# An antibody Fv against archaeal ribosomal protein uL29

The site on archaeal large ribosomal subunit protein uL29 posed a problem of mixed charge. Its helices and loops presented many carboxylates, interspersed with basic and aliphatic side chains, so a binder had to accommodate all three at close range. All structures and binding effects described here are computational predictions, not experimental results.

Target sequence: MAILRSDEIQGMDDSEMDERLTQLRKELMKINGVLASGGIPEDVGKAREIKRTIARIKTIKTQKTRGMGSKAQIKGKGEVSKKR

Starting Fv: VH: DVQLQESGPSLVKPSQTLSLTCSVTGDSITNHKLSWIRKFPGNRLEYMGYVNIKGITFYNPSLKSRISITRDTSKNQYYLDLNSVTTEDTATYYCANLYDGYWGQGTLVTVSA VL: DIVLTQSPATLSVTPGNSVSLSCRASQSLINFLHWYQQKSHESPRLLIKYADTLESGIPSRFSGSGSGTDFTLSINSVETEDFGMYFCQQGNNLQATFGGGTKLEIK

A model of the two together, with the target as the first chain:
Amino acid sequence: MAILRSDEIQGMDDSEMDERLTQLRKELMKINGVLASGGIPEDVGKAREIKRTIARIKTIKTQKTRGMGSKAQIKGKGEVSKKR
Amino acid sequence: DVQLQESGPSLVKPSQTLSLTCSVTGDSITNHKLSWIRKFPGNRLEYMGYVNIKGITFYNPSLKSRISITRDTSKNQYYLDLNSVTTEDTATYYCANLYDGYWGQGTLVTVSA
Amino acid sequence: DIVLTQSPATLSVTPGNSVSLSCRASQSLINFLHWYQQKSHESPRLLIKYADTLESGIPSRFSGSGSGTDFTLSINSVETEDFGMYFCQQGNNLQATFGGGTKLEIK
């Protein structure tokens, strides 16, 4: 039930990742606004999924920056990044 | 600016493989991702699959056993192969960058005996 | 498996009037829903990204709204050049899908 999967995010450039972060934060702000006014948001599980997706994008952005700095990860054997 | 153009046969016989090329001008395909979409008679659009900026592919599950999307960065081209076609595969085929909204002009492929 | 259901299938309108086109998703998309226009003999044209963000060069009479499962494309004061097909598209790279379309035609 992931909004964006890790392998999908891995294929994005920085511009696309930043745009997705902007949109996800926008939606999270809507949910938080309902909660702050004492309302019941349509789906609190949606907020959790959004937060997880934001964290996933940030982690992958950091890994790409570190990978460029280290160069060791250019080995490339493994599209196995997909994992299991 | 980036331009996409589909090419390939306009007529394919049933049971054969449909093979199309998407030629890209204006930038290297190593900087882009590309989807294949087709439009059936009656105006229904179907996403077929895509190849991301790293060359990794993802396919519509309904086509998974029949479809292959590849690219050749030296020719700046993407390729679509669809195996074992039937008359139900008659459609206009597009290559597109859905994220940026760029589409080729489309190419009609008729599957007929 | 995300299904996008567009309604109505055909919408007849007199130029100058305003219309709204509906797209409903079988699962929450957050705001990852995009709108395309396709006129006869043309390729699809992206109008709106992320439910409500108007693409550069698209007239301001087009607007989008909605989030989650219910989305709307609105055209304020329809012009004759606006007639054609409109598709919503959910936009993740692993599995993109299109709605069945709404034909906007002259009344």

Numbering runs sequentially along each chain rather than by an antibody scheme. Binder residues are marked VH or VL, and unmarked residues belong to the target.

In the starting model, VH Lys33 and VH Tyr99 met Glu16, while VL Tyr50 lay against Glu19, Arg20 and Gln23. VL Phe32 and VL Ile30 covered a patch containing Ile3, Leu24 and Ile50. This Fv was the first working design, against which candidates were compared until one replaced it.

## The CDR-H1, CDR-H2 and CDR-L1 loops

VH Lys54Arg, in CDR-H2, was predicted to be neutral. The lysine had hydrogen-bonded to the backbone of Gln10. In a shifted pose, arginine lost that bond and remained near the like charge of Lys64, so it was not kept.

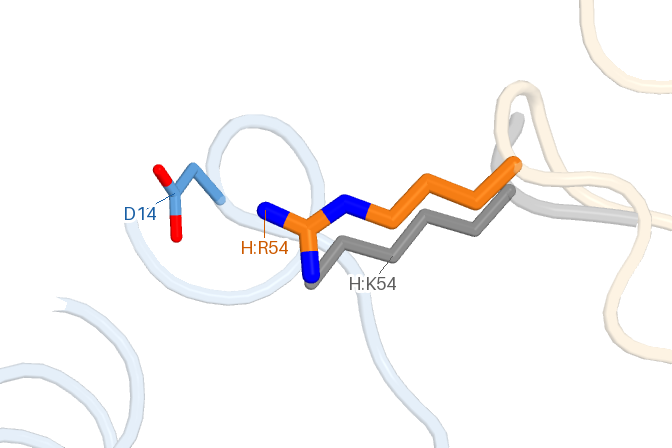
VH Lys54Arg near Asp14, with the old binder overlaid on the new pose, the old side chain gray, the new one orange and target residues blue. Only one of the repeated predictions is pictured each time, with dashes for its possible hydrogen bonds; the description keeps to bonds found in a majority of the models.

For VL Ser28Thr, in CDR-L1, the prediction was also neutral. Serine had only grazed Lys46, and threonine found no stable partner. The pose moved, trading contacts around Glu16 and Glu19, and the working design stayed unchanged.

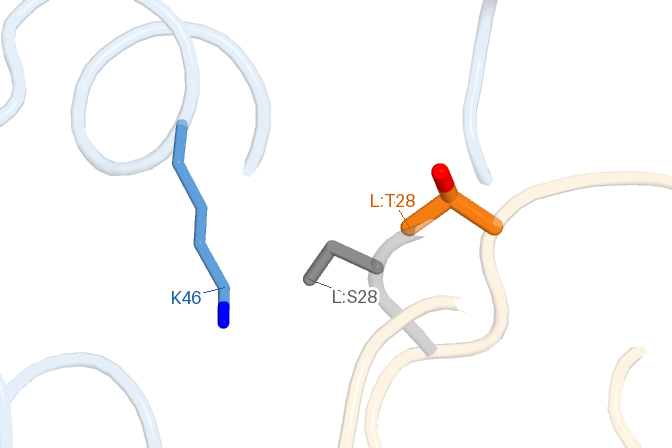
VL Ser28Thr beside Lys46.

VH Lys33Arg, in CDR-H1, made no appreciable predicted difference. Lysine had formed a salt bridge with Glu16. In a shifted pose, arginine rested against Glu16, bridged to Glu19 and hydrogen-bonded to Ser15. Either cation seemed to suit this acidic stretch, and lysine was retained.

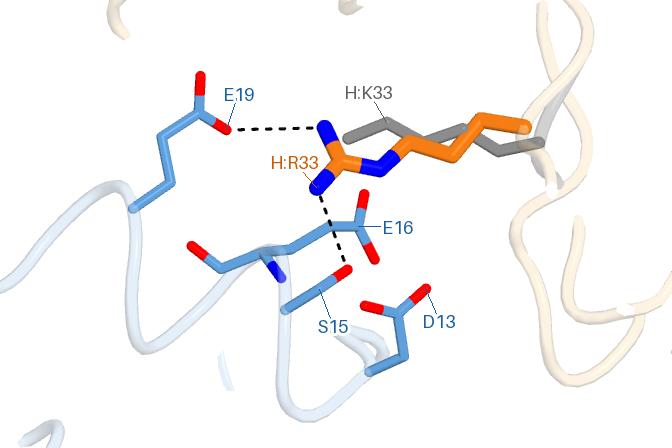
VH Lys33Arg with Asp13, Ser15, Glu16 and Glu19, the old binder overlaid on the new pose.

The CDR-H2 substitution VH Ile56His was predicted to be neutral and was set aside. Isoleucine had made no lasting contact, whereas histidine bonded to the backbone of Gly11 as the pose adjusted. Such a bond may barely repay the loss of bonds to water.

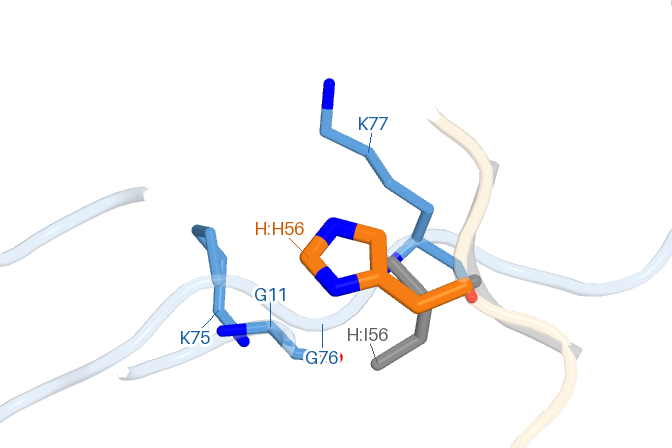
VH Ile56His with Gly11, Lys75, Gly76 and Lys77, the old binder overlaid on the new pose.

VH Asn52Asp, in the same loop, was predicted to be beneficial and entered the working design. Asparagine had skimmed Gly11, while aspartate sat against it, and VH Ile53 and VH Lys54 gained contact with Met12 and Gln10. With no new salt bridge, better seating of the loop was a plausible cause. VH Asp100 also came close to the like-charged Asp13.

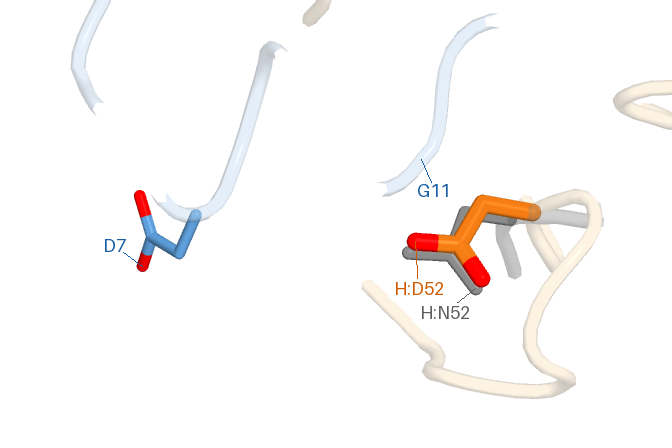
VH Asn52Asp with Asp7 and Gly11.

## The central helix and its neighboring loops

A candidate combining VH Ile53Asp (CDR-H2), VH Tyr99Asn (CDR-H3), VL Phe32Gln (CDR-L1) and VL Tyr50Gln (CDR-L2) was predicted to be strongly deleterious and was dropped. VH Ile53 had covered Gly11 to Asp13, and the aromatics had lain along the helix from Glu16 to Leu24. Their polar replacements gave no reliable pose. Lost packing surface was a likely cause, though no single substitution could be blamed.

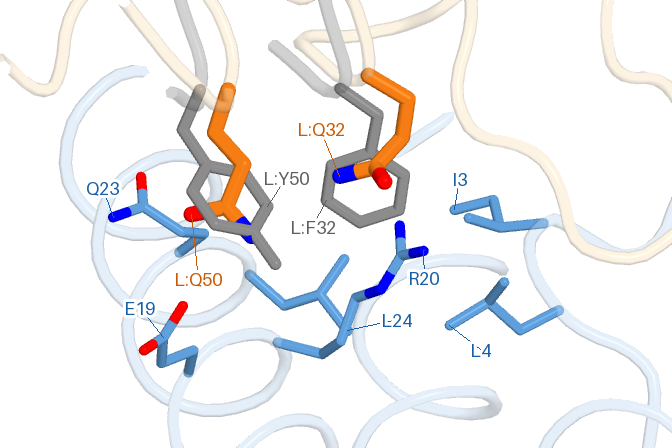
VL Phe32Gln and VL Tyr50Gln, overlaid on the earlier pose, with Ile3, Leu4, Glu19, Arg20, Gln23 and Leu24.

A beneficial effect was predicted for VH Asp100Arg, in CDR-H3, and it was carried forward. The charge reversal turned an unfavorable approach to Asp13 into a salt bridge. The pose also shifted, bringing VH Phe58 onto Asp7 and VL Ser28 onto Lys46. Relief of repulsion, the new bridge or both could have contributed.

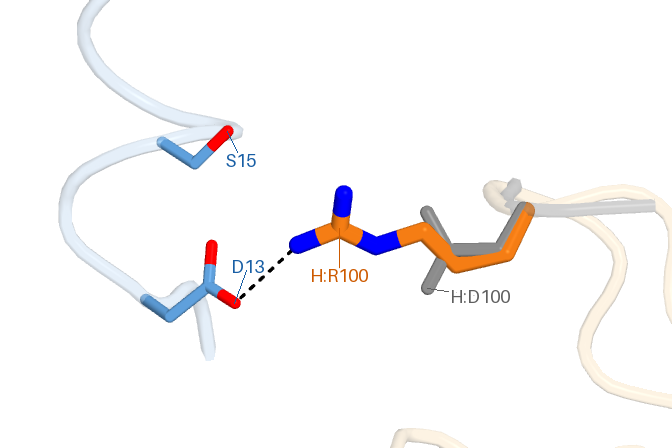
VH Asp100Arg with Asp13 and Ser15, the old binder overlaid on the new pose.

Together, VH Lys54Arg, VL Ile30Leu, VL Gly91Asp and VL Asn92Leu were predicted to be beneficial, and all joined the working design. VH Arg54 left the vicinity of Lys64 and bonded to the backbone of Asp7. In CDR-L1, VL Leu30 exchanged contact with Ile3 for Asp43.

In CDR-L3, VL Asp91 kept the glycine's backbone bond to Arg20 and added a salt bridge to it. VL Leu92 replaced a hydrogen bond to the Ile3 backbone with packing against that residue, and its own backbone bonded to Arg20. These pairings made chemical sense, but their contributions could not be separated.

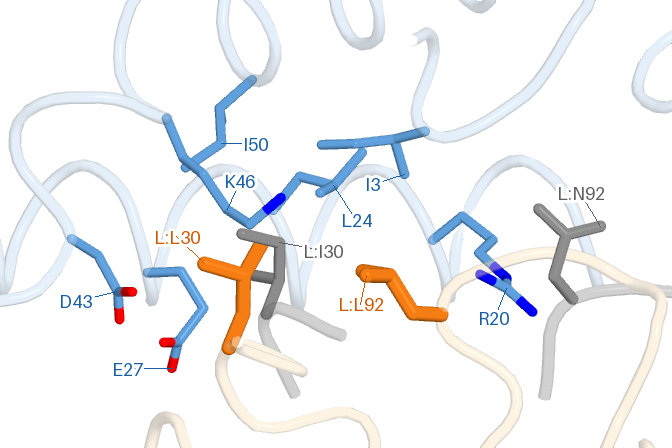
VL Ile30Leu and VL Asn92Leu with Ile3, Arg20, Leu24, Glu27, Asp43, Lys46 and Ile50.

VH Tyr99Phe was predicted to be neutral and was not adopted. Removing the hydroxyl cost the hydrogen bonds to Ser15, while the ring still lay across Ser15, Glu16 and Glu19. Those bonds therefore appeared dispensable.

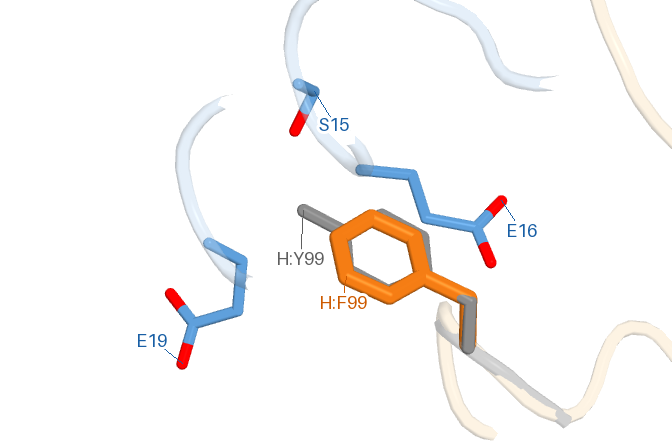
VH Tyr99Phe with Ser15, Glu16 and Glu19, the old binder overlaid on the new pose.

The combination of VH Asp52Thr, VH Tyr99Arg, VL Leu30Glu and VL Tyr50Arg was rejected, with a strongly deleterious predicted effect. Both arginines formed salt bridges with Glu19, where the tyrosines had packed, but VL Glu30 faced the like-charged Glu27 and lost the leucine's contacts with Asp43, Lys46 and Ile50. VH Thr52 still touched Gly11, although its neighbors lost backbone bonds to Gly11 and Asp7 as the pose moved. The new bridges evidently did not offset the combined losses.

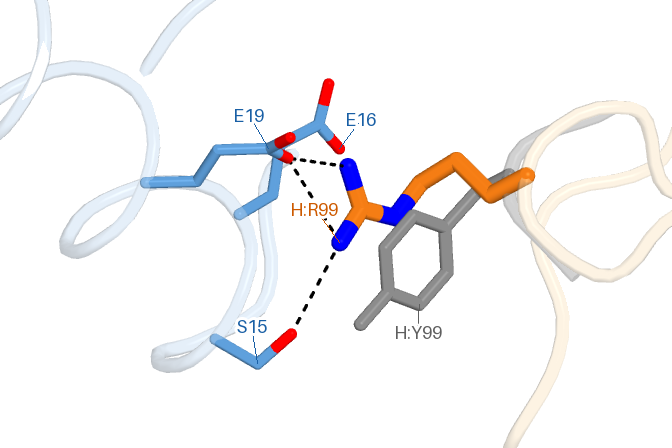
VH Tyr99Arg with Ser15, Glu16 and Glu19, the old binder overlaid on the new pose.

## CDR-L3 and the N-terminal segment

VH Phe58Gln, VL Gln27Trp, VL Phe32Glu and VL Leu92Val were jointly predicted to be strongly deleterious and were discarded. In CDR-H2, VH Gln58 only brushed the target where phenylalanine had covered Asp7 and Glu8. In CDR-L1, VL Trp27 lost the glutamine's faint contact with Lys46, and VL Glu32 traded packing on Arg20, Gln23 and Leu24 for a salt bridge to Arg20. The shorter VL Val92 no longer reached Ile3, and backbone bonds to Arg20 disappeared. Reduced packing again offered a collective explanation.

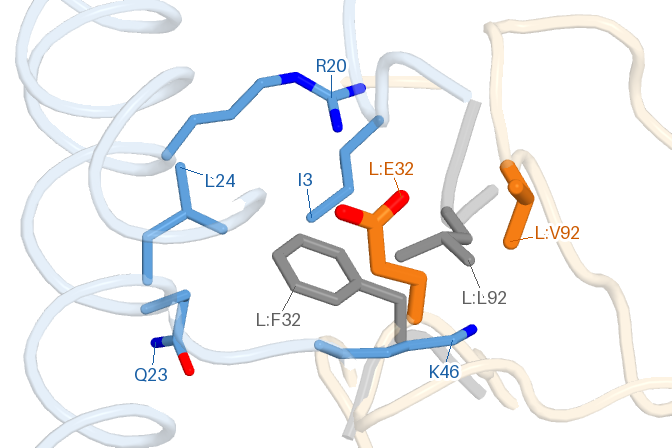
VL Phe32Glu and VL Leu92Val with Ile3, Arg20, Gln23, Leu24 and Lys46.

VL Asn93Ile, in CDR-L3, had a neutral predicted effect and was left out. Asparagine had lightly touched Ile3 and Leu4, and isoleucine merely grazed Ile3, probably too little contact for its hydrophobicity to help.

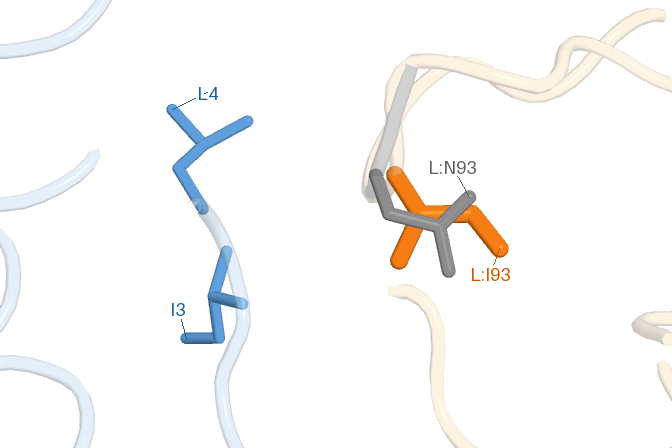
VL Asn93Ile with Ile3 and Leu4.

Further along that loop, VL Gln95Leu was likewise predicted to be neutral. Neither side chain engaged the target consistently. Although VL Asn93 gained a bond to the Ile3 backbone, the working design was unchanged.

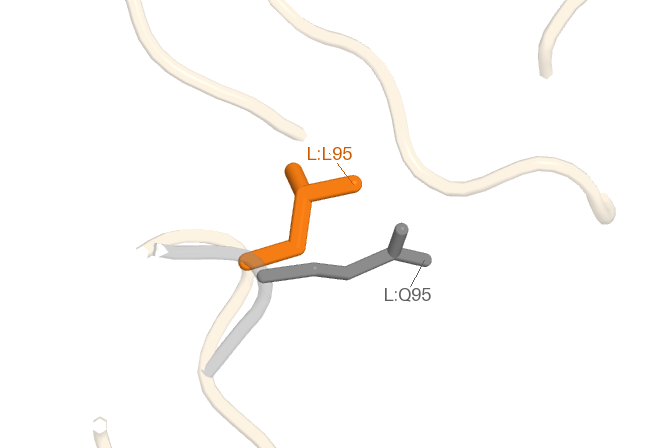
VL Gln95Leu, the old binder overlaid on the new pose, with no target residue near enough to draw.

## The surface from Gln10 to Glu27

A candidate carrying VH Arg54Lys, VH Tyr99Ser, VL Asn31Gly and VL Asp91Gly was predicted to be neutral and was not taken forward. VH Lys54 bonded to Gln10 rather than Asp7, and VH Ser99 kept only the contact with Glu16. VL Gly31, in CDR-L1, gave up hydrogen bonds to Gln23 and Glu27, while VL Gly91 lost the salt bridge to Arg20 but kept the backbone bond. The shifted pose may have compensated, since VL Lys49 and VL Tyr50 gained polar contacts with Glu19. None of the replaced side chains appeared indispensable in this setting.

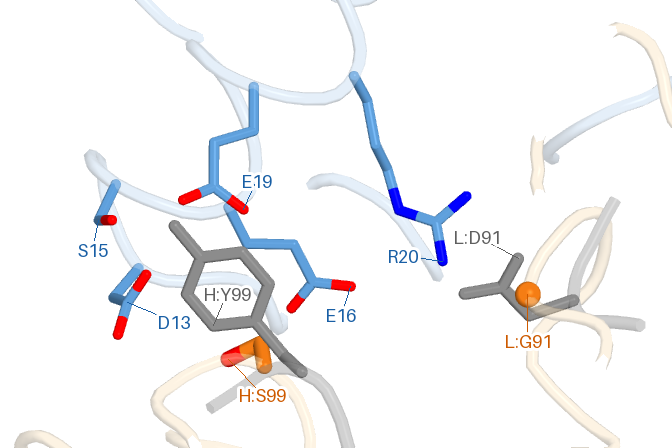
VH Tyr99Ser and VL Asp91Gly with Asp13, Ser15, Glu16, Glu19 and Arg20.

VH Lys33Glu was predicted to be strongly deleterious, so lysine stayed. The substitution replaced the salt-bridge partner of Glu16 with another carboxylate, and no dependable pose emerged. Given that arginine had been tolerated, the sign of the charge seemed to matter more than side-chain shape.

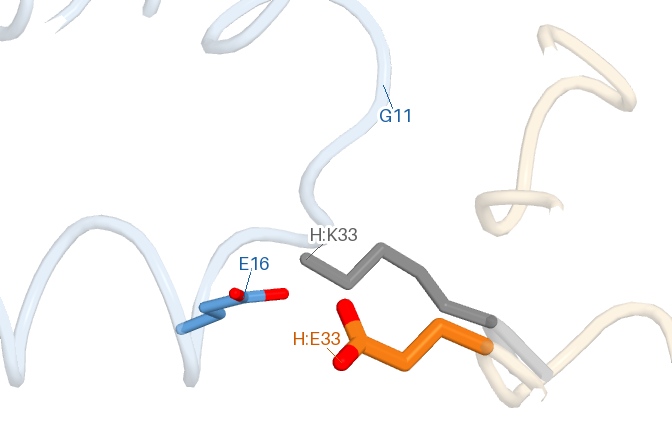
VH Lys33Glu, overlaid on the earlier pose, with Gly11 and Glu16.

For VH Arg100Ala, the predicted effect was neutral, and arginine was retained. Alanine lost the salt bridge to Asp13 and made no replacement contact. This suggested that the earlier gain at this position owed more to removing aspartate than to forming the bridge.

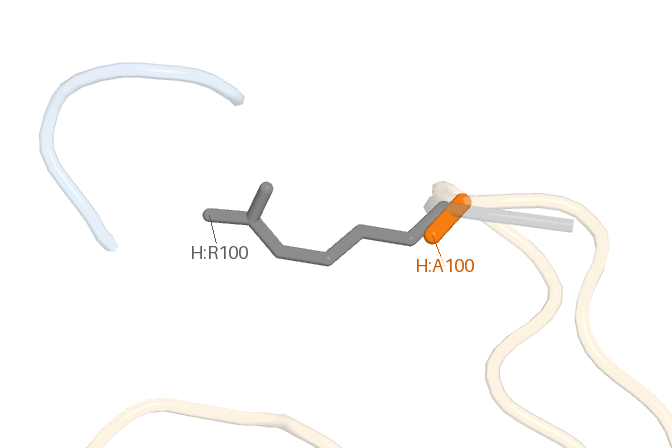
VH Arg100Ala, the old binder overlaid on the new pose, with no target residue near enough to draw.

VL Tyr50His was predicted to be neutral and was not adopted. Histidine lay against Glu19 and Gln23 as tyrosine had, suggesting that a smaller ring could serve there.

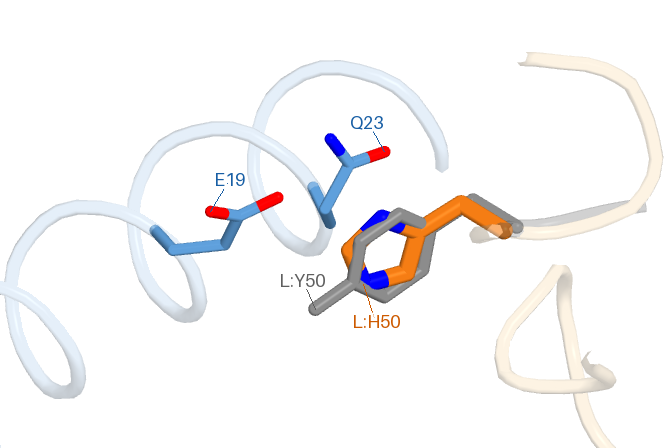
VL Tyr50His with Glu19 and Gln23.

## The resulting interface

The best design overall carried VH Asn52Asp, VH Lys54Arg, VH Asp100Arg, VL Ile30Leu, VL Gly91Asp and VL Asn92Leu. It was predicted to be a large improvement on the start, with a confidently modelled interface.

Final Fv: VH: DVQLQESGPSLVKPSQTLSLTCSVTGDSITNHKLSWIRKFPGNRLEYMGYVDIRGITFYNPSLKSRISITRDTSKNQYYLDLNSVTTEDTATYYCANLYRGYWGQGTLVTVSA VL: DIVLTQSPATLSVTPGNSVSLSCRASQSLLNFLHWYQQKSHESPRLLIKYADTLESGIPSRFSGSGSGTDFTLSINSVETEDFGMYFCQQDLNLQATFGGGTKLEIK

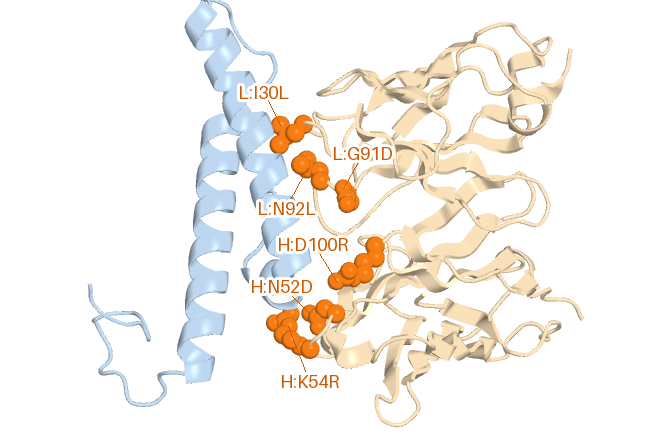
The final complex, with the target pale blue, the binder pale orange and side chains differing from the start as orange spheres.

On VH, the predictions favored lysine or arginine at position 33, facing Glu16 and Glu19, and a nonacidic residue at 100, near Asp13. Acid was not unwelcome everywhere: VH Asp52 was favored beside Gly11, with VH Ile53 and VH Phe58 packing nearby. VH 99 accepted either tyrosine or phenylalanine, and even serine within one combination.

On VL, they favored Phe32 over Arg20 and Leu24, Leu30 toward Ile50, Leu92 against Ile3 and a ring at position 50, although the evidence for needing these came from grouped substitutions. VL Asp91 complemented Arg20 without appearing essential, and substitutions at marginal positions changed little. The predictions argued against placing carboxylates opposite the target's acidic residues, and against exchanging several packing side chains for polar or charged ones, even when new salt bridges resulted.